# Substitutions in a minibinder against a DUF1440 domain-containing protein

The target was a DUF1440 domain-containing protein from Actinomycetes.

Target sequence: MLKRAVWQGLVAGLAGAAVMTAAEKLEQRVTGRPDSHVPARVLARLTGMPEAPKRQPRWRNLAMHYGQGALVGVLRATMAQAGLRGPLASGMFTVVRLTSDQILENATGVGAPPQTWPRSELAVDVLHKSIYGFATGAVADALAARDGAGPGQRHAALRPGRRSDVGPLPRAAAHAVPVRRR

Starting binder sequence: GAYGQQLSVLATALKKILEILIKDDLDADTGDEEKVERKKEELREIFYTLFVKFSKFQFHVYFN

Predicted starting complex, target first:
């Protein structure tokens, strides 16, 4: 479970971070918002690296952006491996991601408490994290499905009368030889 | 403060999740499906608890 959670989570989280980055750039074209340096500053404080408020190396912001995305993606893959899949699971994950970002930013002293943010900044942050959470969740769920059915999917496949495009083939299509008895 | 308490909640949950994941890899050679399913159930419970606590924290922050 750990090995699968790690590699699947890294892949899903990187994909989600890439999708979030595309959404951020598109949003910036509409709103004109500048790039944030908060991720790089949080990374610097967590690792003890010097802060350079005047000139932040771009690699620090990219490293935190994609590194956090990949690492938090491991959490989402763990959810999928434990059988928590689908859009509801991705929604819960988004709340966890959003809240954990706020915790880290405030605990390191980099960010202001989110209740003090302009509403437009809060709305944009929620939008970006939602895009990340659902993109990461979709990829993590797809990768987990390739490894085999989760507990809920195996349970559903055993129930009579359930119809699913991803479940067992229809009974008529699944048999090469006629069923003779019970 | 309040964020320090939430950091502790997060750290505790992540530690428990990591401990369960390490134990699962150690137990993989047993082939005990019930034990594996019980560990998945523990993980689901940890995630639900974390989600509920963080949702309550968000509500408290914005409505109090």
């Amino acid at each position: 479970m750990l090995k699968r959670a790690v590699w699947q989570g890294l892949v899903a989280g990187l994909a989600g971070a890439a999708v979030m980055t595309a959404a951020e750039k598109l949003e910036q074209r509409v709103t004109g918002r500048p790039d944030s340096h908060v991720p790089a500053r949080v990374l610097a404080r967590l690792t003890g690296m010097p802060e350079a408020p005047k000139r932040q190396p771009r690699w620090r912001n990219l490293a935190m952006h994609y590194g956090q995305g990949a690492l938090v993606g491991v959490l989402r893959a763990t959810m999928a491996q434990a059988g928590l899949r689908g859009p509801l699971a991705s929604g819960m994950f988004t709340v966890v991601r959003l809240t954990s970002d706020q915790i880290l930013e405030n605990a390191t002293g980099v960010g202001a408490p989110p209740q003090t943010w302009p509403r437009s900044e809060l709305a944009v942050d929620v939008l970006h994290k939602s895009i990340y959470g659902f993109a990461t969740g979709a990829v993590a769920d797809a990768l987990a499905a390739r490894d085999g059915a989760g507990p809920g999917q195996r349970h559903a496949a055993l129930r009579p009368g359930r119809r699913s495009d991803v479940g067992p083939l229809p009974r008529a299509a699944a048999h090469a030889v006629p069923v003779r008895r019970r | 403060g309040a964020y320090g308490q939430q950091l502790s909640v997060l750290a505790t949950a992540l530690k428990k999740i990591l401990e369960i994941l390490i134990k699962d890899d150690l137990d993989a050679d047993t082939g005990d499906e019930e034990k594996v399913e019980r560990k998945k159930e523990e993980l689901r419970e940890i995630f639900y608890t974390l989600f509920v606590k963080f949702s309550k924290f968000q509500f408290h922050v914005y409505f109090n």

All structures and binding effects described here were computed, not measured.

## 1. Mutant I22V

The substitution I22V, in the binder's first helix, left predicted binding about the same as in the starting design. Ile22 only grazed the target's Leu2, and valine, one carbon smaller, did likewise. That carbon apparently contributed little, and the starting design remained the running best.

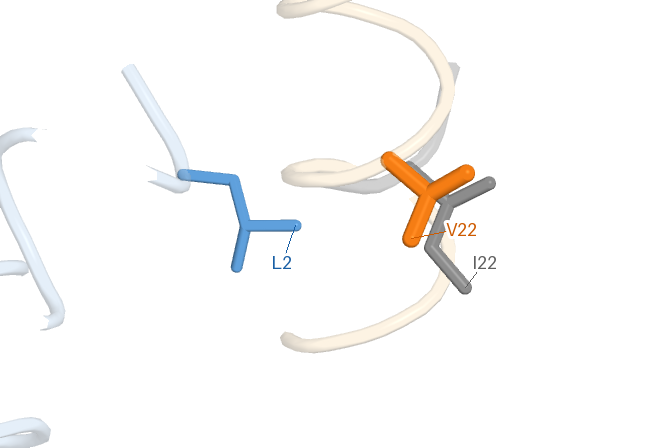
Close-up of I22V, with the old side chain in gray, the new one in orange and the target's Leu2 in blue. Only one of the repeated predictions is pictured each time, with dashes for its possible hydrogen bonds; the text counts only contacts that most of the models share.

## 2. Mutant Q6G

Q6G, near the start of the first helix, was computed to be neutral and was not kept. Gln6 had rested against the target's Ile103, which glycine hardly reached. Meanwhile, the binder's Phe57 gained contact with the target's Thr99 and Ile103, which may have offset the loss.

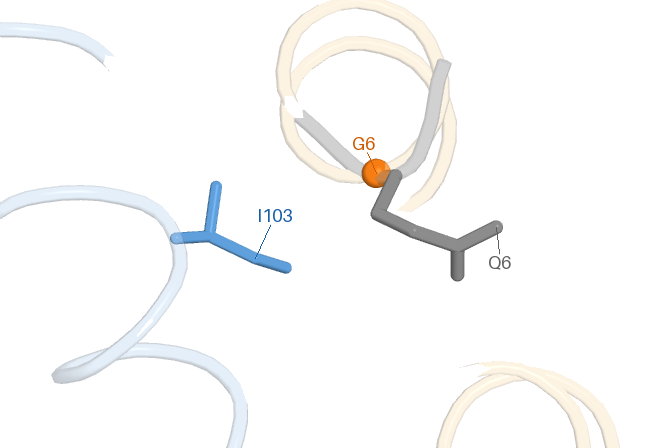
Close-up of Q6G with the target's Ile103.

## 3. Mutant F51V

In the second helix, F51V was neither superior nor inferior by the score, so Phe51 stayed. Its ring had lain against the target's Met92 and Val95, whereas valine reached only Met92. A smaller hydrophobic side chain seemed sufficient here, even without the Val95 contact.

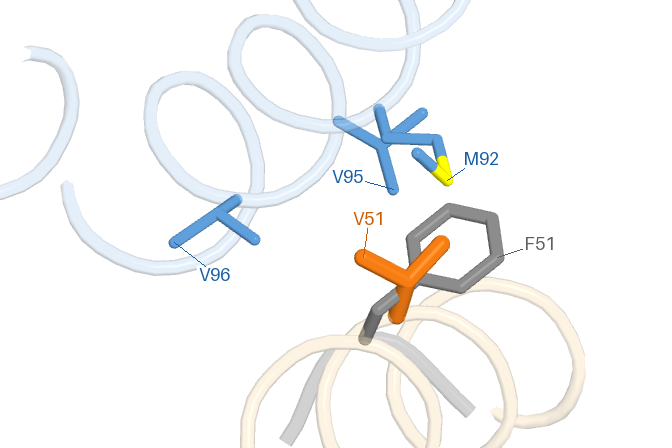
Close-up of F51V with the target's Met92, Val95 and Val96.

## 4. Mutant I22G

Removing the side chain altogether with I22G had no clear predicted effect, and the running best was unchanged. Isoleucine's faint contact with the target's Leu2 disappeared, and glycine made no stable contact of its own. Together with I22V, this suggested that the interface depended little on the side chain at position 22.

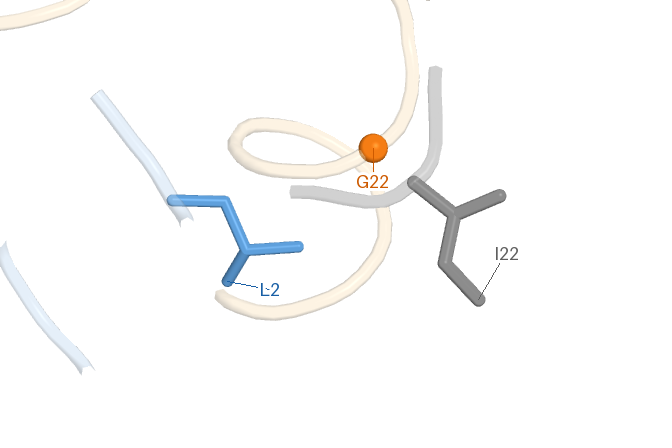
Close-up of I22G with the target's Leu2.

## 5. Mutant Q58L

The mutant carrying Q58L, late in the second helix, was predicted to bind about as well as the running best and was set aside. Gln58 had formed hydrogen bonds with the target's Thr99 and Gln102. Leucine, whose side chain cannot form such bonds, simply leaned on Thr99.

At the other end of the interface, the binder's Leu43 gained contact with the target's Met1. The binder's Asp25 lost its hydrogen bonds to the backbone of the target's Met1 and Leu2, along with its packing against Leu2. These gains and losses may have roughly cancelled.

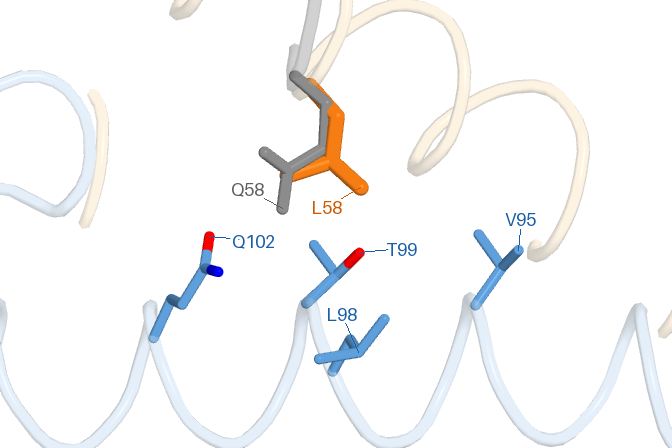
Close-up of Q58L with the target's Val95, Leu98, Thr99 and Gln102.

## 6. Mutant Y62R

Y62R, near the binder's C-terminus, was predicted neither to improve nor to impair binding and was not carried forward. Tyr62 had sat against the target's Pro114, Gln115 and Leu122, while the flexible, charged arginine only brushed the last two. The contacts did not explain why giving up the ring's packing cost so little.

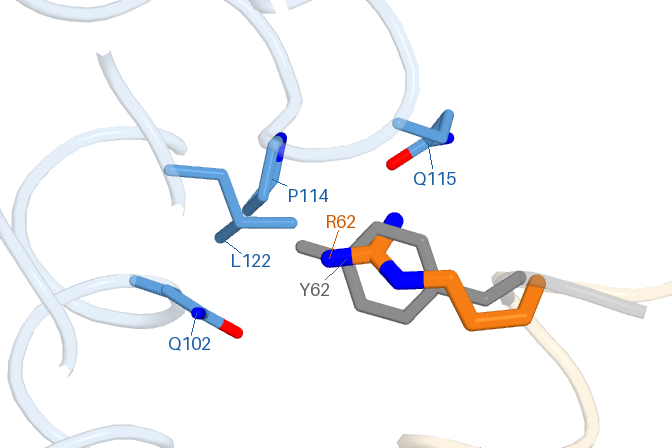
Close-up of Y62R with the target's Gln102, Pro114, Gln115 and Leu122.

## 7. Mutant D24P

The predicted effect of D24P, toward the end of the first helix, was negligible, and Asp24 was retained. Aspartate had touched the target's Met1 and hydrogen-bonded to its backbone, but proline held no lasting contact. The binder's Leu21 also lost contact with the target's Met1 and Thr78, and the binder's Asp25 lost its hydrogen bond to Met1.

Proline tends to distort helices, which could account for the neighboring losses. The unchanged outcome suggested that these contacts around the target's N-terminus carried little weight in this design.

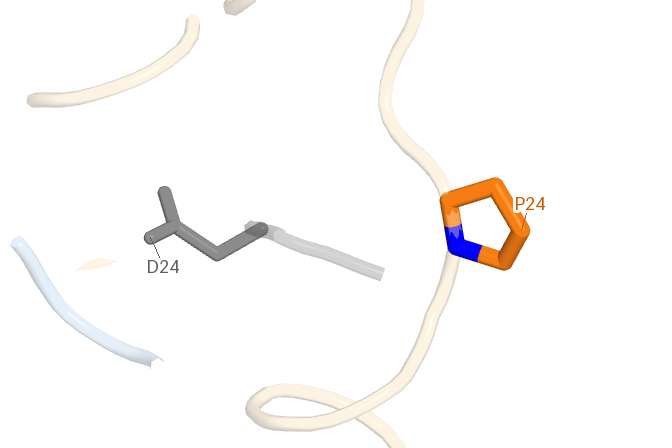
Close-up of D24P, with the old binder laid onto the new pose and no target residue near enough to be drawn.

## 8. Mutant L7A

L7A, early in the first helix, was computed to be favorable, and this mutant became the running best. Leu7 had pressed against the target's Ile103, which alanine only skimmed. The binder's Leu10 now met Ile103 instead, and its Leu43 reached the target's Met1. The binder's Asp25 lost its hydrogen bonds to the backbone of the target's Met1 and Leu2.

One plausible reading is that the smaller side chain let the helix settle differently, so that Leu10, about a turn away, could cover the hydrophobic Ile103. A residue that touches the target is not necessarily the one best placed to do so.

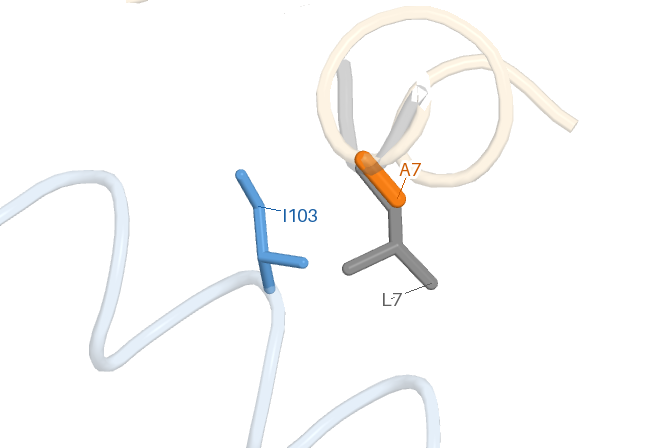
Close-up of L7A with the target's Ile103, the old binder laid onto the new pose.

## 9. Mutant Q58L with Ala7 present

Made on the running best that carried Ala7, Q58L was predicted to improve binding greatly and was carried forward. Glutamine's hydrogen bonds to the target's Thr99 and Gln102 were again given up, but this time leucine settled against the target's Val95 and Leu98, nonpolar partners well suited to it.

Nearby, the binder's Phe57 gained contact with the target's Thr99, and its Val61 with the target's Pro114. The backbone of the binder's Tyr62 formed a hydrogen bond with the target's Arg119. In exchange, the binder's Tyr3 lost its contact with the target's Ile103 and a hydrogen bond to Gln115, and the binder's Leu50 parted from the target's Val96.

The same substitution had been neutral in mutant 5, which differed only at position 7. Ala7 may have allowed a pose in which Leu58 could reach the hydrophobic patch, so that one position's value depended on another far away in sequence.

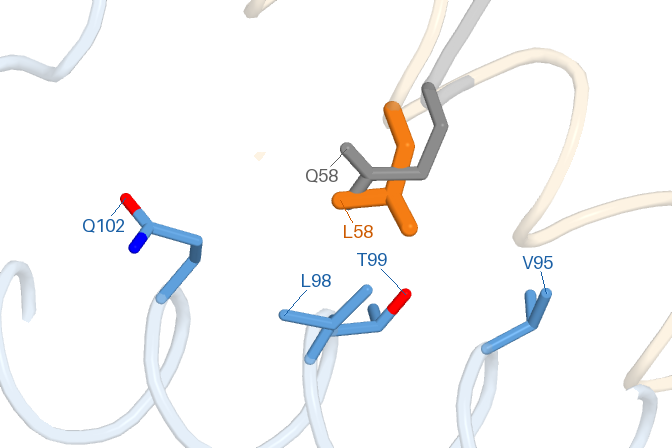
Close-up of Q58L with the target's Val95, Leu98, Thr99 and Gln102.

## 10. Mutant K39Y

With K39Y in the second helix, the design was superior by the score and became the running best. Lysine and tyrosine each made only glancing contact with the target's Met1, so the contacts did not explain the gain. Removing a positive charge or adding an aromatic ring might have affected the binder's own structure, but that is conjecture.

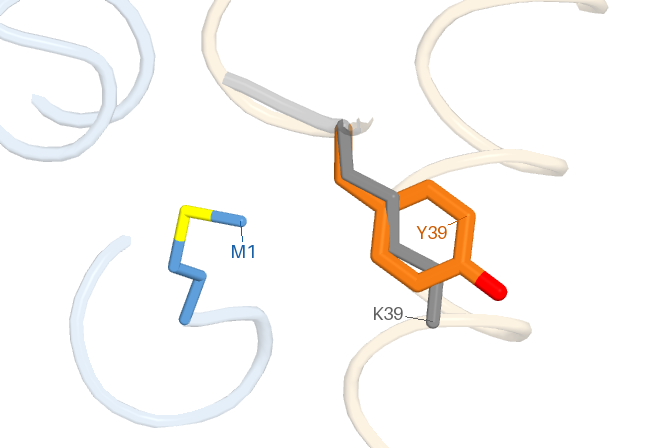
Close-up of K39Y with the target's Met1.

## 11. Mutant Y62L

Y62L had a negative predicted effect, so the running best kept Tyr62. In that design, tyrosine lay against the target's Pro114, Leu122 and Val126, and its backbone hydrogen-bonded to the target's Arg119. Leucine retained only Leu122, and the binder's Leu58 also lost its hold on the target's Val95 and Leu98.

The broad ring probably helped seat this end of the helix, Leu58 included. Arginine had been tolerated here in the starting design, so tyrosine may have become important only after the interface rearranged.

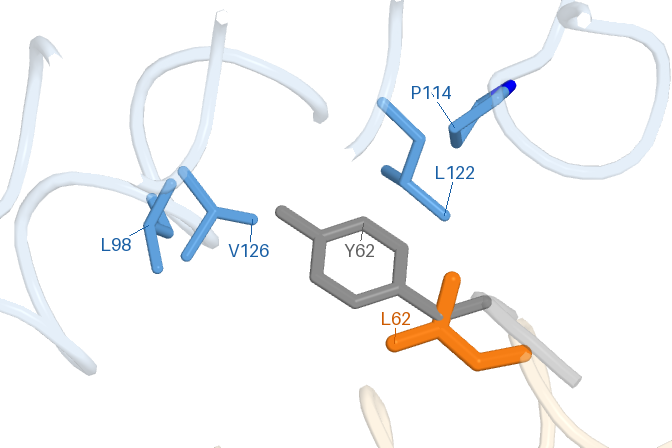
Close-up of Y62L with the target's Leu98, Pro114, Leu122 and Val126.

## 12. Mutant L58A

The L58A mutant was predicted to bind far worse than the running best and was dropped. Leu58 had spanned the target's Val95, Leu98 and Thr99, whereas alanine kept only a trace of contact with Thr99. The binder's Leu10 also lost the target's Ile103. New contacts from the binder's Leu50 and Phe54, to the target's Val96 and Ile103 respectively, did not make up the difference.

Alanine is nonpolar and favors helices, so those properties alone appeared insufficient. The patch seemed to need a side chain long enough to fill it.

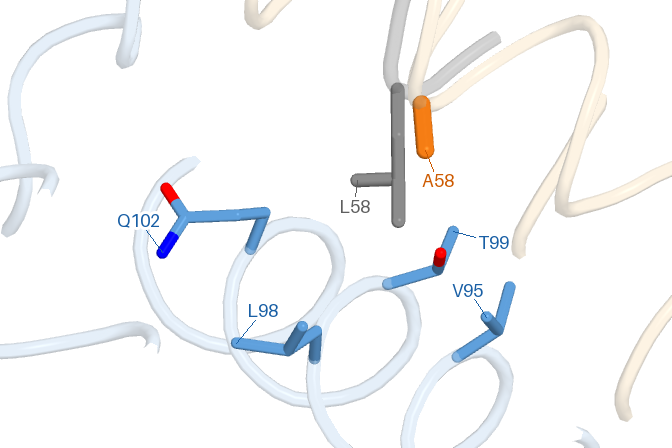
Close-up of L58A with the target's Val95, Leu98, Thr99 and Gln102.

## 13. Mutant F57S

F57S, one residue earlier in the second helix, made little difference to predicted binding and was not adopted. Phe57 had covered the target's Thr99, which the small, polar serine scarcely reached. The binder's Tyr3 gained a hydrogen bond to the target's Gln102 and contact with its Ile103. The binder's Val61 met the target's Gln115, while the binder's Tyr62 left the target's Pro114. These adjustments may have compensated for the missing ring.

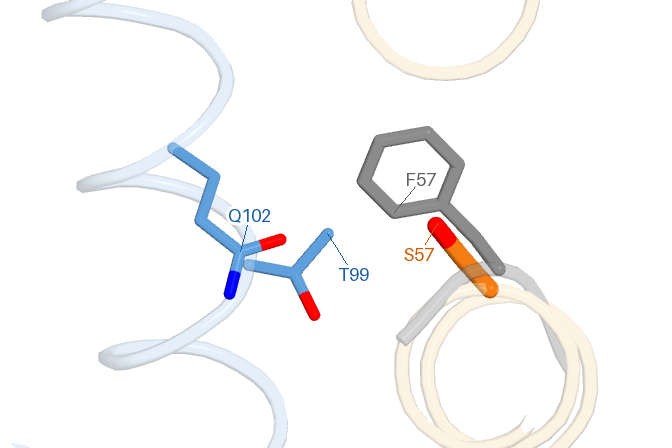
Close-up of F57S with the target's Thr99 and Gln102.

## 14. Mutant F54V

F54V, a helical turn before position 58, was computed to be unfavorable, and Phe54 stayed. Both phenylalanine and valine contacted the target's Val96 and Thr99, and the binder's Leu50 even gained contact with Val96, so the contact partners alone did not explain the result. Valine may have buried less of the same surface, or its branching near the backbone may have suited the helix less well.

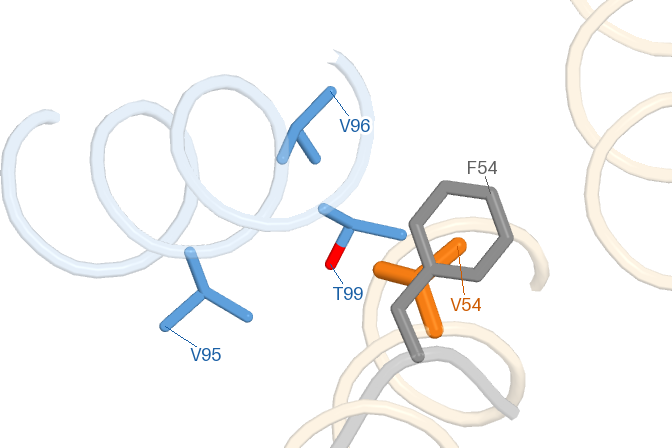
Close-up of F54V with the target's Val95, Val96 and Thr99.

## 15. Mutant L10M

In the first helix, L10M was level with the running best by the score and was not kept. Leu10 had touched the target's Ser100 and Ile103, while methionine held only Ser100. Another hydrophobic side chain of similar size seemed acceptable, even without the Ile103 contact.

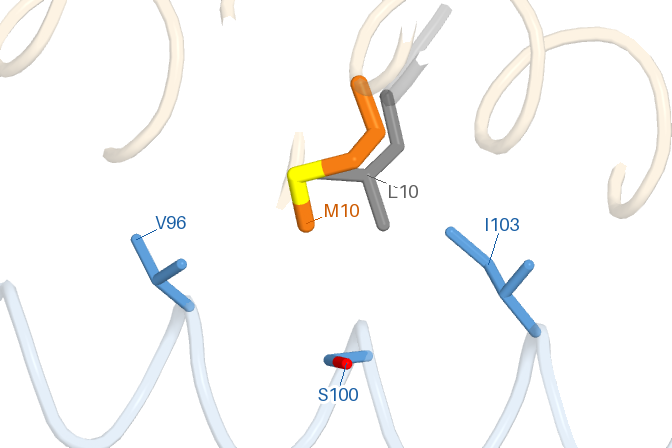
Close-up of L10M with the target's Val96, Ser100 and Ile103.

## 16. Mutant S55Y

Predicted binding was essentially unchanged by S55Y in the second helix, so the running best stood. Ser55 had only just reached the target's Val95, and tyrosine made fuller contact with it. The binder's Leu50 gained the target's Val96, while the binder's Leu10 lost the target's Ser100. The added bulk seemed to redistribute contacts without a net benefit.

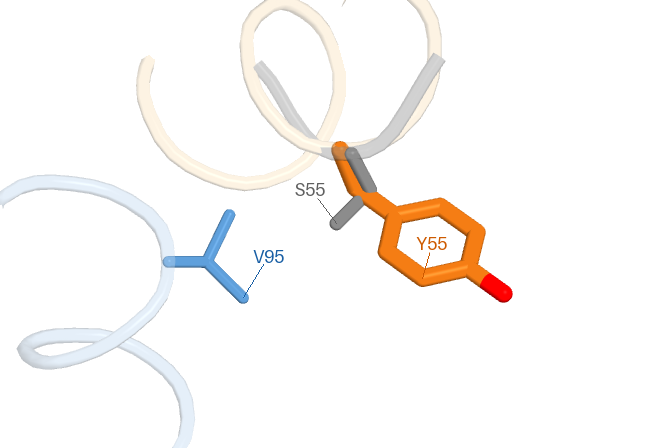
Close-up of S55Y with the target's Val95.

## The best design overall

The best design was mutant 10, which combined L7A, K39Y and Q58L. It was predicted to bind far better than the starting design, and its interface was modelled with confidence.

Final binder sequence: GAYGQQASVLATALKKILEILIKDDLDADTGDEEKVERYKEELREIFYTLFVKFSKFLFHVYFN

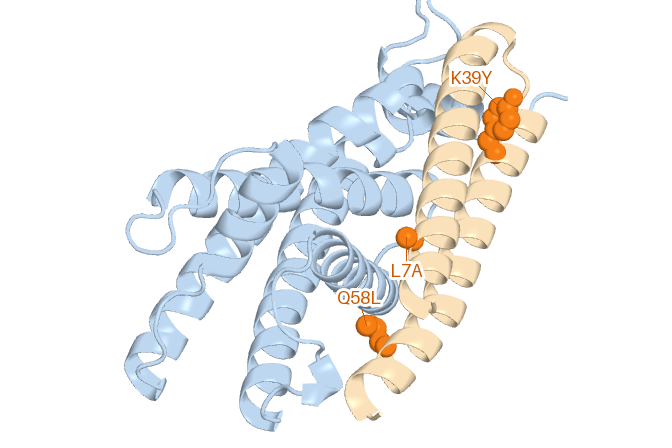
The whole final complex, with the target in pale blue, the binder in pale orange and the side chains that differ from the start as orange spheres.

## What this target wants from a binder

The predictions favored a hydrophobic face on the binder's second helix, carried most clearly by positions 54, 58 and 62. Position 58 favored leucine, long enough to reach the target's Val95 and Leu98. On either side, aromatic residues were preferred: Phe54 over the target's Val96 and Thr99, and Tyr62 against its Pro114, Leu122 and Val126.

In the first helix, the predictions favored a small residue at position 7, and the advantage of Leu58 over glutamine appeared only with Ala7 present. Position 10 accepted leucine or methionine. Back on the second helix, tyrosine was preferred to lysine at position 39, for no evident reason at the interface.

The binder's Leu43, Arg44, Phe47 and Tyr48 extended the modelled interface over the target's surface around Thr78, Ala82 and Leu84, but they were never varied, so their requirements remained unknown. Binder positions 6, 22, 24, 51, 55 and 57 tolerated the substitutions tried, each in a single background, without predicted gain.

In the best design, the predictions argued against shortening Leu58 to alanine or exchanging the rings at positions 54 and 62 for smaller aliphatic side chains. They also cautioned against preserving hydrogen bonds for their own sake, since giving up those of Gln58 for well-placed hydrophobic contact accompanied the largest predicted gain.